# Mutational analysis of a nanobody designed against thiamine-phosphate synthase

The binder covers a largely charged surface of *Acidipropionibacterium* thiamine-phosphate synthase, where two helical segments and nearby loops present arginines and acidic side chains around small hydrophobic patches. All structures and effects on binding described here are computed predictions, not measurements.

Target sequence: MTALLGLTARLQMATLCLVTDLHPAAGDVLDVVVAAVAGGVDMVQIRDSGVGHEALVEAVAGIADALAGSQALLGVHGEAGTVSGSRADVLHLSADGYAGPARTALGPHGLLGRSAHDPAQLARVTSDCDYVFIGPVWSGPVRGRGGGLEMVRRASVDCRDADDRPIPWFAAGGITARNVGQVLEAGARRIAVGRAVTAASDPGEVSRQIARTVGRAWLDDPLKGPVQPG

Starting nanobody sequence: QVQLVESGGGLVQAGGSLRLSCAASGFIFRSKAMHWYRQAPGKEREWVAAITFAGGYTHYADSVKGRFTISRDNAKNTVYLQMNSLKPEDTAVYYCNVATKSPSGLYYEYWGQGTQVTVSS

Folding the sequences together gives this model.
């Protein structure tokens, strides 16, 4: 059994996040999540506003058991109350949510995430979170384009702490195996996906395709390489 | 009040060079990444270059890589854009930009008034 790394180290190594509700179109959520993690997903986040808190806690526990022995992070989207009592180590908080209560609910080692949709939001949230989601990169599958590539480019420079050190950030929103290359060219090195995996006929294979593409970008980056300071 | 003032634009022949400056005030300059954008007539504003707080990392649009260099002087609260090997396609109003906290405590994206660069063939 490989020793489990600390949460900060696992976040620093994370390159592919899956966001799913509890009823993905591809099949049973446990089967989908296990296949995705086997394919290279290293963070799983549950976003399901239609489920009661007790049911969410039970579902998160089931997913945590299914992922036992892996380094994959497990989180929930919501507020401080959403993560309370669950086995999730990550809370992805709304832009307007309060970090203080969230930190209390997570404890000293839990990880807090935020989203930023524009440069002003990004400037605000980098002081009170451990990672950022940047997006949506694409406005939706029907359009196939989003204004979000400029925001990705912006985040590659702006997403930094007070010491000018990079804060982990994931490009999110409408990303697929076909378009992830453009997002990486704009400067992203960590990707969050949803429907590209949760609606796929083979979630494991799609996850593998995306993970390989992201991994290649890390290896080819002359400034970032496979080992990054953190 | 946050204020950004660009200067250094003008008319230049293709192949020539210009150096733009952006003087910043009203925020803690050394704690913010700075950006240059440009807007050509009839086109949307496009991102050109950016530089991190301490200047350790720079990023450029593909159309200007190798020709333009962004730099900053934190003692003078000024960001620069050195533009070499200019092409007619570089003709635009150039803007500097920052996202930062206002004196009222809210966060905004701020723009200067811009400086015109015209590259003749």
């Amino acid at each position: 059994m490989t020793a489990l790394l600390g949460l900060t180290a696992r976040l620093q190594m994370a390159t592919l996040c899956l966001v799913t509700d509890l009823h993905p179109a591809a099949g049973d959520v446990l089967d989908v999540v296990v296949a995705a993690v086997a394919g290279g997903v290293d963070m799983v986040q549950i976003r399901d506003s239609g489920v009661g808190h007790e049911a969410l806690v039970e579902a998160v526990a089931g997913i945590a058991d299914a992922l036992a022995g892996s380094q994959a992070l497990l989180g929930v989207h919501g507020e401080a109350g959403t993560v309370s009592g669950s086995r999730a180590d990550v809370l992805h908080l709304s832009a307007d949510g309060y970090a203080g209560p969230a930190r209390t609910a997570l404890g000293p080692h839990g990880l807090l995430g935020r989203s930023a949709h524009d440069p002003a939001q990004l400037a605000r949230v980098t002081s009170d979170c451990d990672y950022v989601f940047i997006g949506p990169v694409w406005s939706g599958p029907v359009r196939g384009r989003g204004g979000g590539l400029e925001m990705v480019r912006r985040a590659s420079v702006d997403c930094r702490d007070a010491d000018d050190r990079p804060i982990p950030w994931f490009a999110a929103g409408g990303i697929t195996a076909r378009n992830v290359g453009q997002v990486l060219e704009a400067g992203a090195r960590r990707i969050a996906v949803g429907r590209a995996v949760t609606a796929a006929s083979d979630p494991g294979e799609v996850s593998r395709q995306i993970a390989r593409t992201v991994g290649r970008a890390w290896l080819d980056d002359p400034l970032k390489g496979p080992v990054q300071p953190g | 009040q946050v204020q950004l003032v660009e200067s250094g634009g003008g008319l230049v022949q293709a192949g020539g060079s210009l150096r733009l400056s952006c003087a910043a005030s009203g925020f803690i300059f050394r704690s913010k990444a700075m950006h240059w954008y440009r807007q050509a007539p009839g086109k949307e504003r496009e991102w050109v270059a950016a530089i991190t707080f301490a200047g350790g990392y720079t990023h450029y649009a593909d159309s200007v890589k190798g020709r333009f260099t962004i730099s900053r002087d934190n003692a003078k609260n000024t960001v620069y854009l050195q533009m070499n090997s200019l092409k007619p396609e570089d003709t635009a109003v150039y803007y500097c930009n920052v996202a930062t906290k206002s004196p009222s405590g809210l966060y905004y994206e701020y723009w200067g008034q811009g400086t015109q660069v015209t590259v003749s063939s």

Numbering is sequential along each chain and follows no antibody scheme. Every mutation is made in the binder, and each step is compared with the template, the best design up to that point.

## 1. Tyrosine 107 to glutamate

Tyr107, in CDR3, rests against target Ala120, Ala123 and Arg124. With glutamate in place, the binder is predicted to bind far worse. No reliable complex emerges, and the template stands. A possible attraction to target Arg124 seems unable to replace the ring's packing.

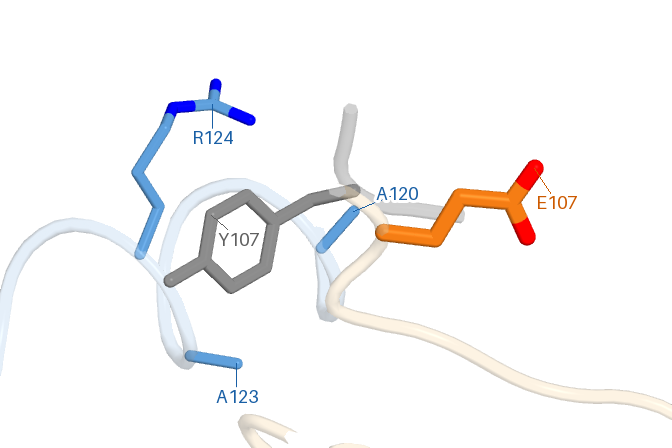
Tyrosine 107 to glutamate, with the old side chain in gray, the new in orange, and target Ala120, Ala123 and Arg124 in blue. These views use one predicted model apiece and draw its polar contacts as dashes; the text goes by what most predictions agree on, which may be fewer bonds.

## 2. Phenylalanine 53 to tyrosine

Phe53, in CDR2, lies against target Asp164. The tyrosine variant is predicted to engage the target about as strongly as the template. It keeps the same contact, so the hydroxyl apparently adds little, and it is not adopted.

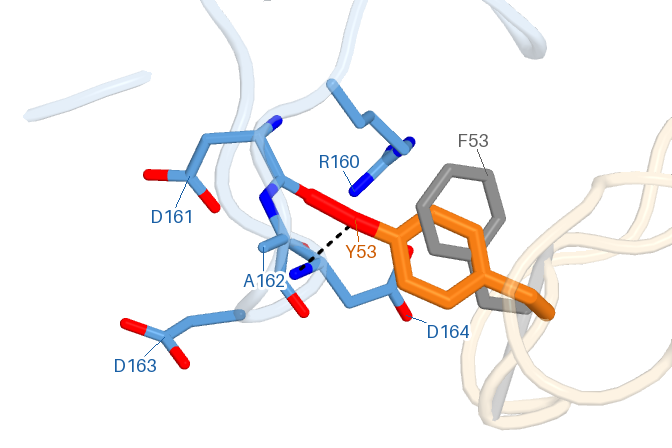
Phenylalanine 53 to tyrosine, beside target Arg160 through Asp164.

## 3. Isoleucine 51 to methionine, phenylalanine 53 to lysine, glutamate 109 to phenylalanine

In CDR2, Ile51 grazes target Val157 and Phe53 meets target Asp164. Glu109, in CDR3, contacts target Pro119 and forms a salt bridge with target Arg154. The model indicates a much weaker interface, with no dependable pose, and the set is dropped. Losing the salt bridge is a plausible cause, although no mutation is isolated.

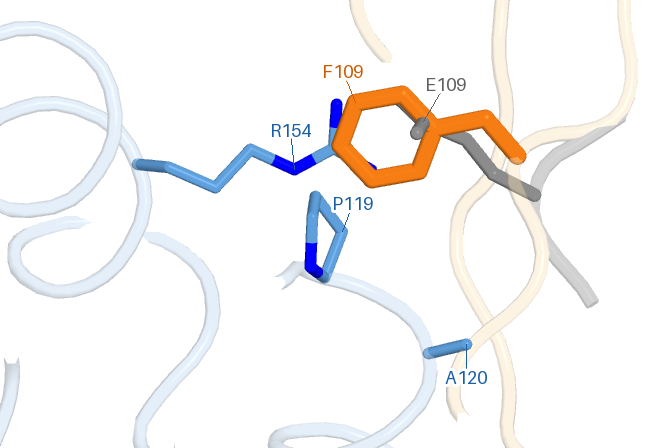
Glutamate 109 to phenylalanine, overlaid on the template pose near target Pro119, Ala120 and Arg154.

## 4. Tyrosine 108 to glutamate

Tyr108, in CDR3, only brushes target Ala120. In the presence of glutamate, predicted binding appears enhanced, and this variant becomes the template.

Glu108 is equally peripheral, so its own contacts do not explain the gain. Elsewhere, binder framework residues Tyr37 and Arg45 now meet target Arg145, Tyr37 through a hydrogen bond, while binder Tyr57 leaves target Leu223. The added negative charge may suit this arginine-rich surface.

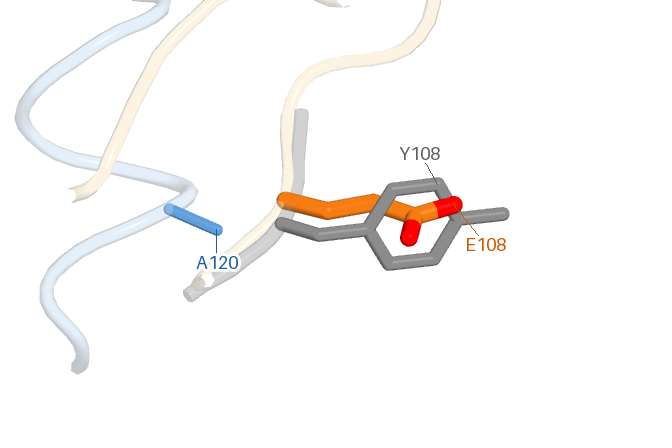
Tyrosine 108 to glutamate, beside target Ala120.

## 5. Asparagine 97 to isoleucine

Asn97, in CDR3, hydrogen-bonds to target Arg154. The mutation greatly weakens predicted binding and is discarded. The binder cannot be placed with confidence, probably because a branched hydrocarbon offers the arginine no polar partner.

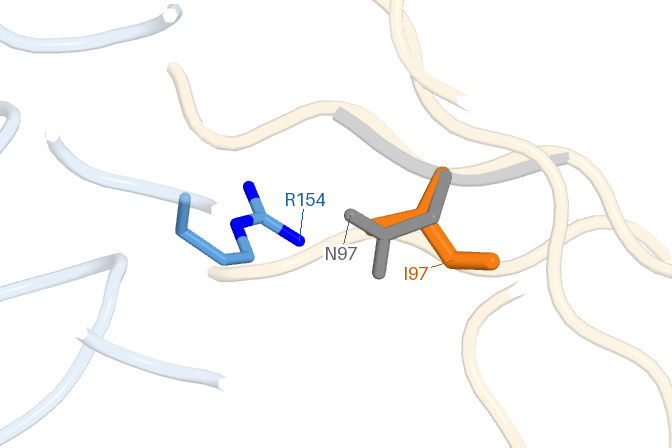
Asparagine 97 to isoleucine, overlaid on the template pose near target Arg154.

## 6. Phenylalanine 53 to valine, alanine 99 to asparagine, glutamate 109 to aspartate

In this template, Phe53 touches target Arg160 and Asp164. CDR3 residues Ala99 and Glu109 contact target Pro119, and Glu109 pairs with target Arg145 and Arg154. With these mutations, the binder is expected to bind far worse. No clear pose results, and the template stays. Aspartate may be too short for both arginines, or asparagine may crowd the proline.

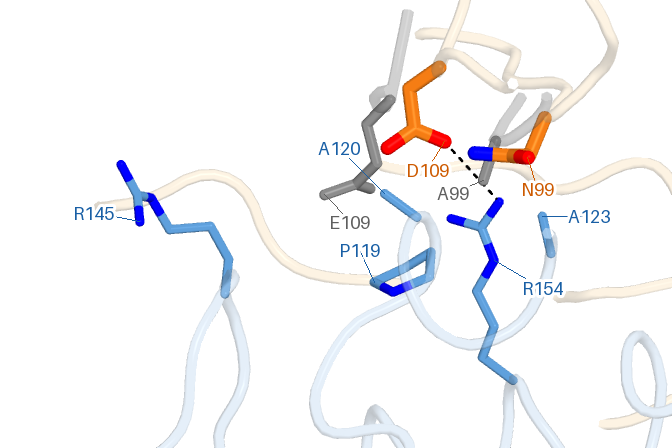
Glutamate 109 to aspartate and alanine 99 to asparagine, with target Pro119, Arg145 and Arg154.

## 7. Alanine 50 to tryptophan, threonine 52 to aspartate, asparagine 97 to glycine

CDR2 residues Ala50 and Thr52 cover target Val157, Thr52 also meets target Arg160, and Asn97 bonds to target Arg154. The variant is modelled as engaging far less strongly than the template and is set aside. Its placement is uncertain. Bulk and charge beside the valine, and the missing hydrogen bond, could each contribute.

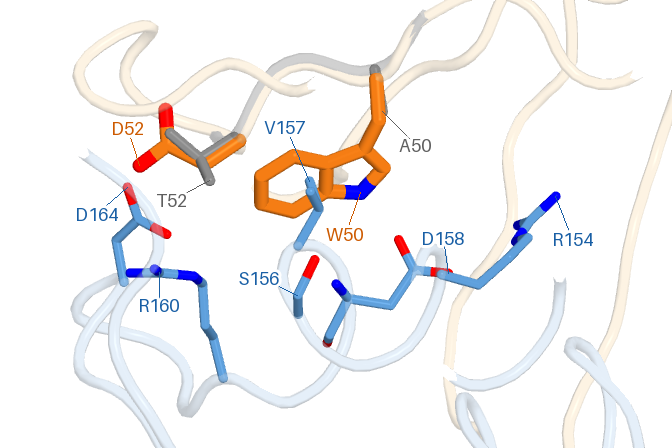
Alanine 50 to tryptophan and threonine 52 to aspartate, overlaid on the template pose near target Val157 and Arg160.

## 8. Phenylalanine 53 to leucine, tyrosine 57 to phenylalanine, asparagine 97 to glutamine

Phe53 contacts target Arg160 and Asp164, Tyr57 in CDR2 rests on target Pro226, and Asn97 bonds to target Arg154. The model reports a sharply weakened interface without a reliable pose, so the template is kept. Although each change is conservative, glutamine's extra length may misplace the amide that meets the arginine.

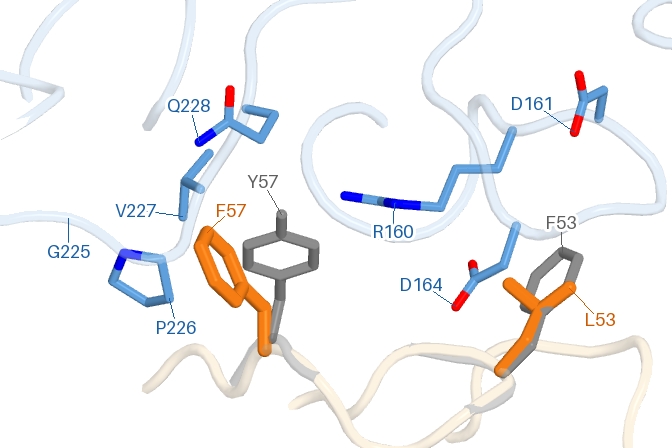
Tyrosine 57 to phenylalanine and phenylalanine 53 to leucine, overlaid on the template pose near target Arg160, Asp164 and Pro226.

## 9. Threonine 52 to tryptophan

Thr52 sits against target Val157 and Arg160. With tryptophan present, computed binding appears greatly diminished, and threonine is retained. No convincing complex forms, suggesting that the large indole does not fit here.

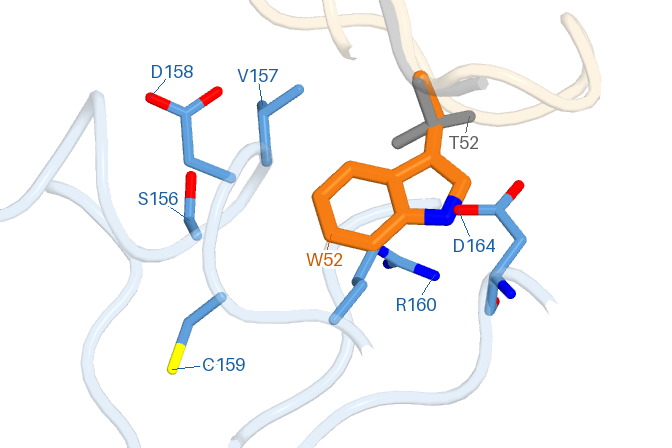
Threonine 52 to tryptophan, overlaid on the template pose near target Val157, Arg160 and Asp164.

## 10. Tyrosine 107 to leucine

Tyr107 lies along target Ala123 and Arg124. Leucine severely weakens predicted binding and is not kept. The pose is unresolved. Together with step 1, this suggests that neither charge nor hydrophobicity alone substitutes for a broad, flat ring.

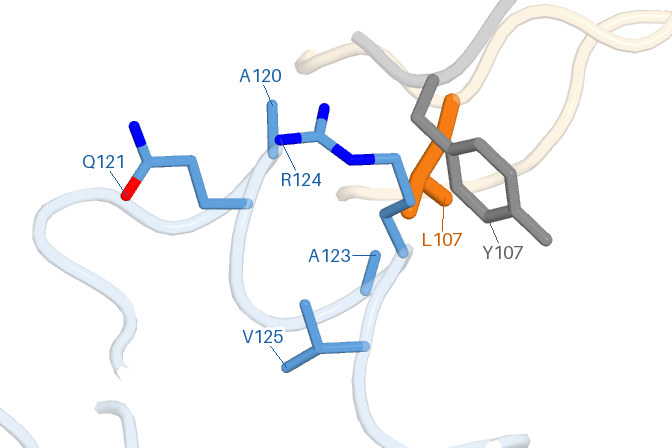
Tyrosine 107 to leucine, overlaid on the template pose near target Ala120, Ala123 and Arg124.

## 11. Alanine 33 to asparagine, tyrosine 57 to asparagine, tyrosine 107 to tryptophan

Ala33, in CDR1, touches target Val157 and Asp158. Tyr57 meets target Pro226, and Tyr107 meets target Ala123 and Arg124. With all three mutations, the binder is predicted to bind about as well, and the template is unchanged.

Asn33 hydrogen-bonds to target Asp158, Asn57 skims target Arg160 and Asp164, and Trp107 preserves the tyrosine's contacts. Binder His35 and His59 gain packing against target Val157, while some framework packing is lost. Gains and losses may cancel, and another aromatic ring seems acceptable at position 107.

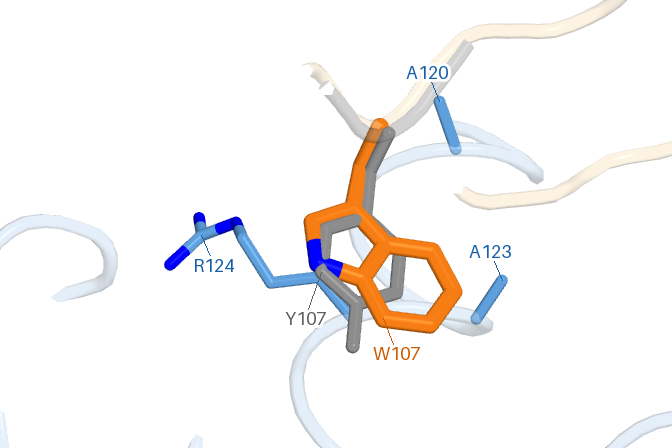
Tyrosine 107 to tryptophan, with target Ala120, Ala123 and Arg124.

## 12. Tyrosine 57 to isoleucine, histidine 59 to tyrosine, alanine 99 to valine

Tyr57 and Ala99 touch target Pro226 and Pro119, respectively. His59, in CDR2, contacts target Arg153 and hydrogen-bonds to target Ser156. The variant is expected to engage far less strongly than the template, which remains in use. No trustworthy pose is found. Larger side chains at positions 59 and 99 may crowd the target helices.

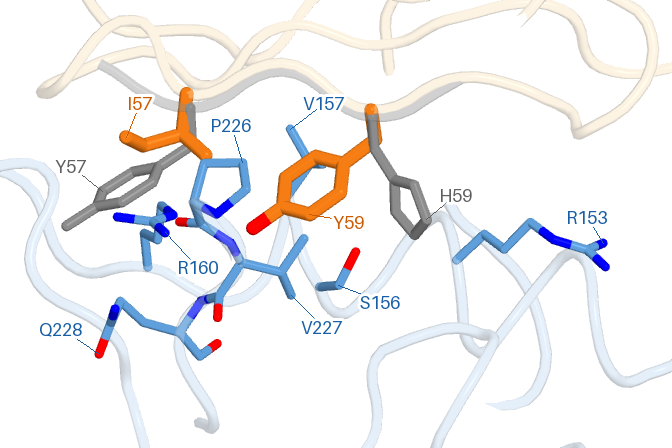
Histidine 59 to tyrosine and tyrosine 57 to isoleucine, overlaid on the template pose near target Arg153, Ser156 and Pro226.

## 13. Glutamate 109 to methionine

Glu109 lies against target Pro119 and forms salt bridges with target Arg145 and Arg154. According to the model, methionine greatly weakens the interface, so glutamate stays. Met109 still touches the proline but cannot form salt bridges, and binder Tyr37 and Trp111 lose contact with target Arg145. The negative charge therefore seems to matter most, perhaps also by holding that arginine in position.

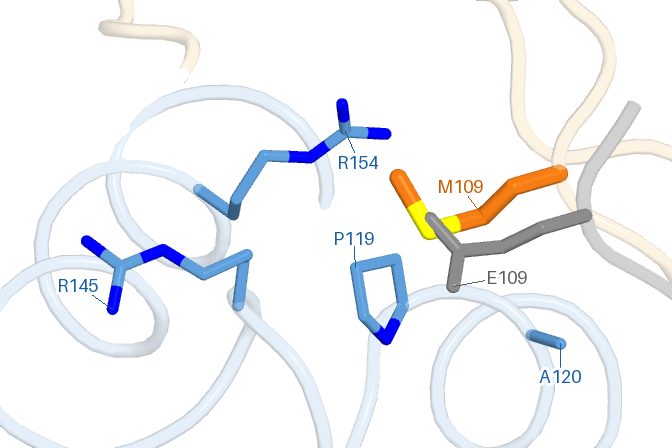
Glutamate 109 to methionine, with target Pro119, Arg145 and Arg154.

## 14. Tyrosine 57 to asparagine, threonine 58 to serine, alanine 99 to glycine

Tyr57 meets target Pro226 and Ala99 meets target Pro119, while Thr58 in CDR2 makes no consistent contact. In the presence of these mutations, modelled binding appears much diminished. The pose is undefined, and none is kept. Because Asn57 is tolerated in the step 11 combination, losing the Ala99 methyl or altering CDR2 through Ser58 is the likelier cause.

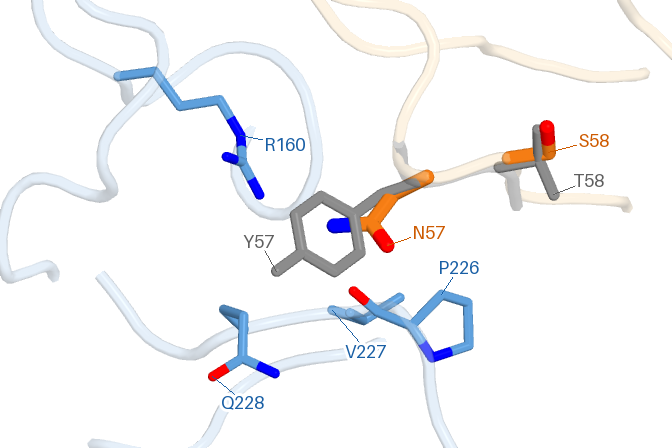
Tyrosine 57 to asparagine and threonine 58 to serine, overlaid on the template pose near target Arg160 and Pro226.

## 15. Isoleucine 51 to aspartate, tyrosine 57 to lysine, tyrosine 107 to serine

Ile51 grazes target Val157, Tyr57 touches target Pro226, and Tyr107 covers target Ala123 and Arg124. The combination greatly weakens predicted binding, yields no settled pose and is dropped. Removing the ring at position 107 fits the earlier losses, although a charge at position 51, usually buried in nanobodies, could also disturb CDR2.

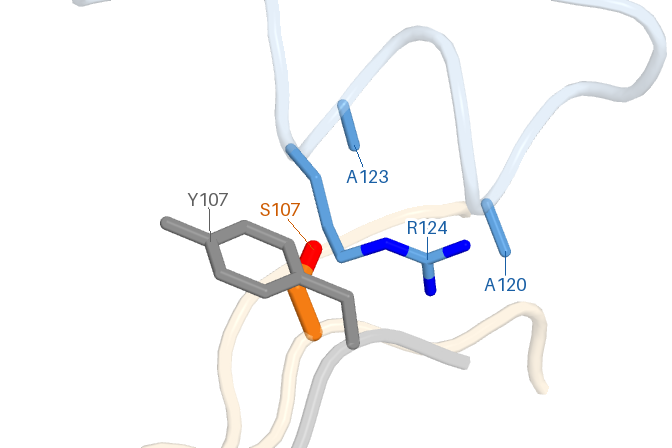
Tyrosine 107 to serine, with target Ala120, Ala123 and Arg124.

## 16. Phenylalanine 53 to isoleucine, glycine 55 to asparagine, asparagine 97 to aspartate

Phe53 contacts target Arg160 and Asp164, Gly55 in CDR2 has no regular target partner, and Asn97 hydrogen-bonds to target Arg154. With these mutations in place, the binder is predicted to bind far better, and all three enter the template.

Asp97 forms salt bridges with target Arg145 and Arg154, Ile53 still touches target Asp164, and Asn55 makes no lasting contact. Binder His35 and His59 take over from Thr52 against target Val157, while some packing on target Glu150 and Asp158 is lost. Aspartate keeps asparagine's shape while adding a complementary charge, which plausibly explains the gain, but its effect is not separated from those of the other mutations.

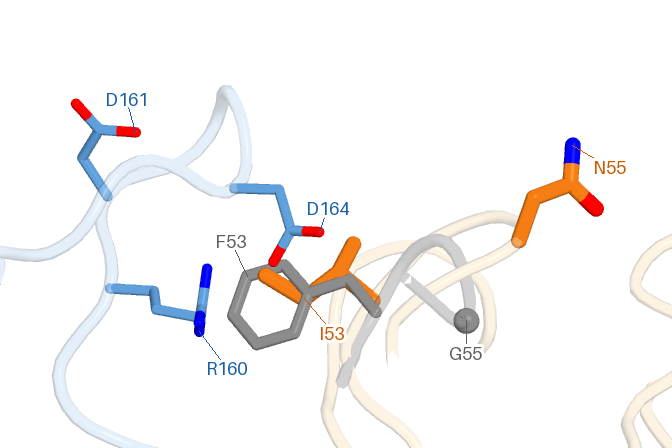
Phenylalanine 53 to isoleucine and glycine 55 to asparagine, with target Arg160, Asp161 and Asp164.

## 17. Histidine 35 to asparagine

His35, in CDR1, hydrogen-bonds to target Arg154 and Asp158 and lies against target Arg154 and Val157. The asparagine variant is predicted to engage far less strongly than the template and is not adopted. It has no reliable pose, possibly because the smaller amide cannot span both polar partners or reproduce the ring's packing.

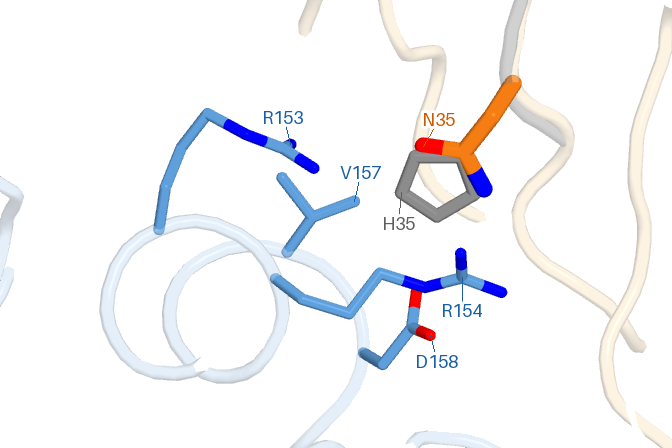
Histidine 35 to asparagine, overlaid on the template pose near target Arg154, Val157 and Asp158.

## Final design and target preferences

The best design is the template from step 16. It carries tyrosine 108 to glutamate, phenylalanine 53 to isoleucine, glycine 55 to asparagine and asparagine 97 to aspartate. It is predicted to bind far better than the starting nanobody, with moderate confidence in the modelled interface.

Final sequence: QVQLVESGGGLVQAGGSLRLSCAASGFIFRSKAMHWYRQAPGKEREWVAAITIANGYTHYADSVKGRFTISRDNAKNTVYLQMNSLKPEDTAVYYCDVATKSPSGLYEEYWGQGTQVTVSS

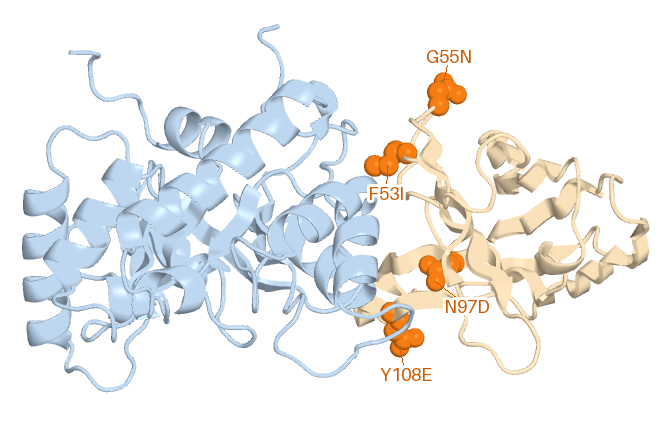
The final complex, with the target in pale blue, the binder in pale orange and side chains that differ from the start as orange spheres.

The predictions favor acidic binder residues facing target Arg145 and Arg154, namely Asp97 and Glu109, supported by hydrogen bonds from binder His35 and Tyr37. Glutamate is also favored at peripheral position 108. Position 107 appears to need an aromatic ring against target Ala123 and Arg124. Compact binder residues Ala50, Thr52 and Ala99 suit the approaches to target Val157, Arg160 and Pro119, respectively, although the two alanines are mutated only in combinations. Position 53 is more permissive, accepting phenylalanine, tyrosine or isoleucine.

The predictions argue against nonpolar side chains at binder positions 97 and 109, loss of the ring at 107, a bulky residue at 52, and exchanging His35 for the smaller asparagine.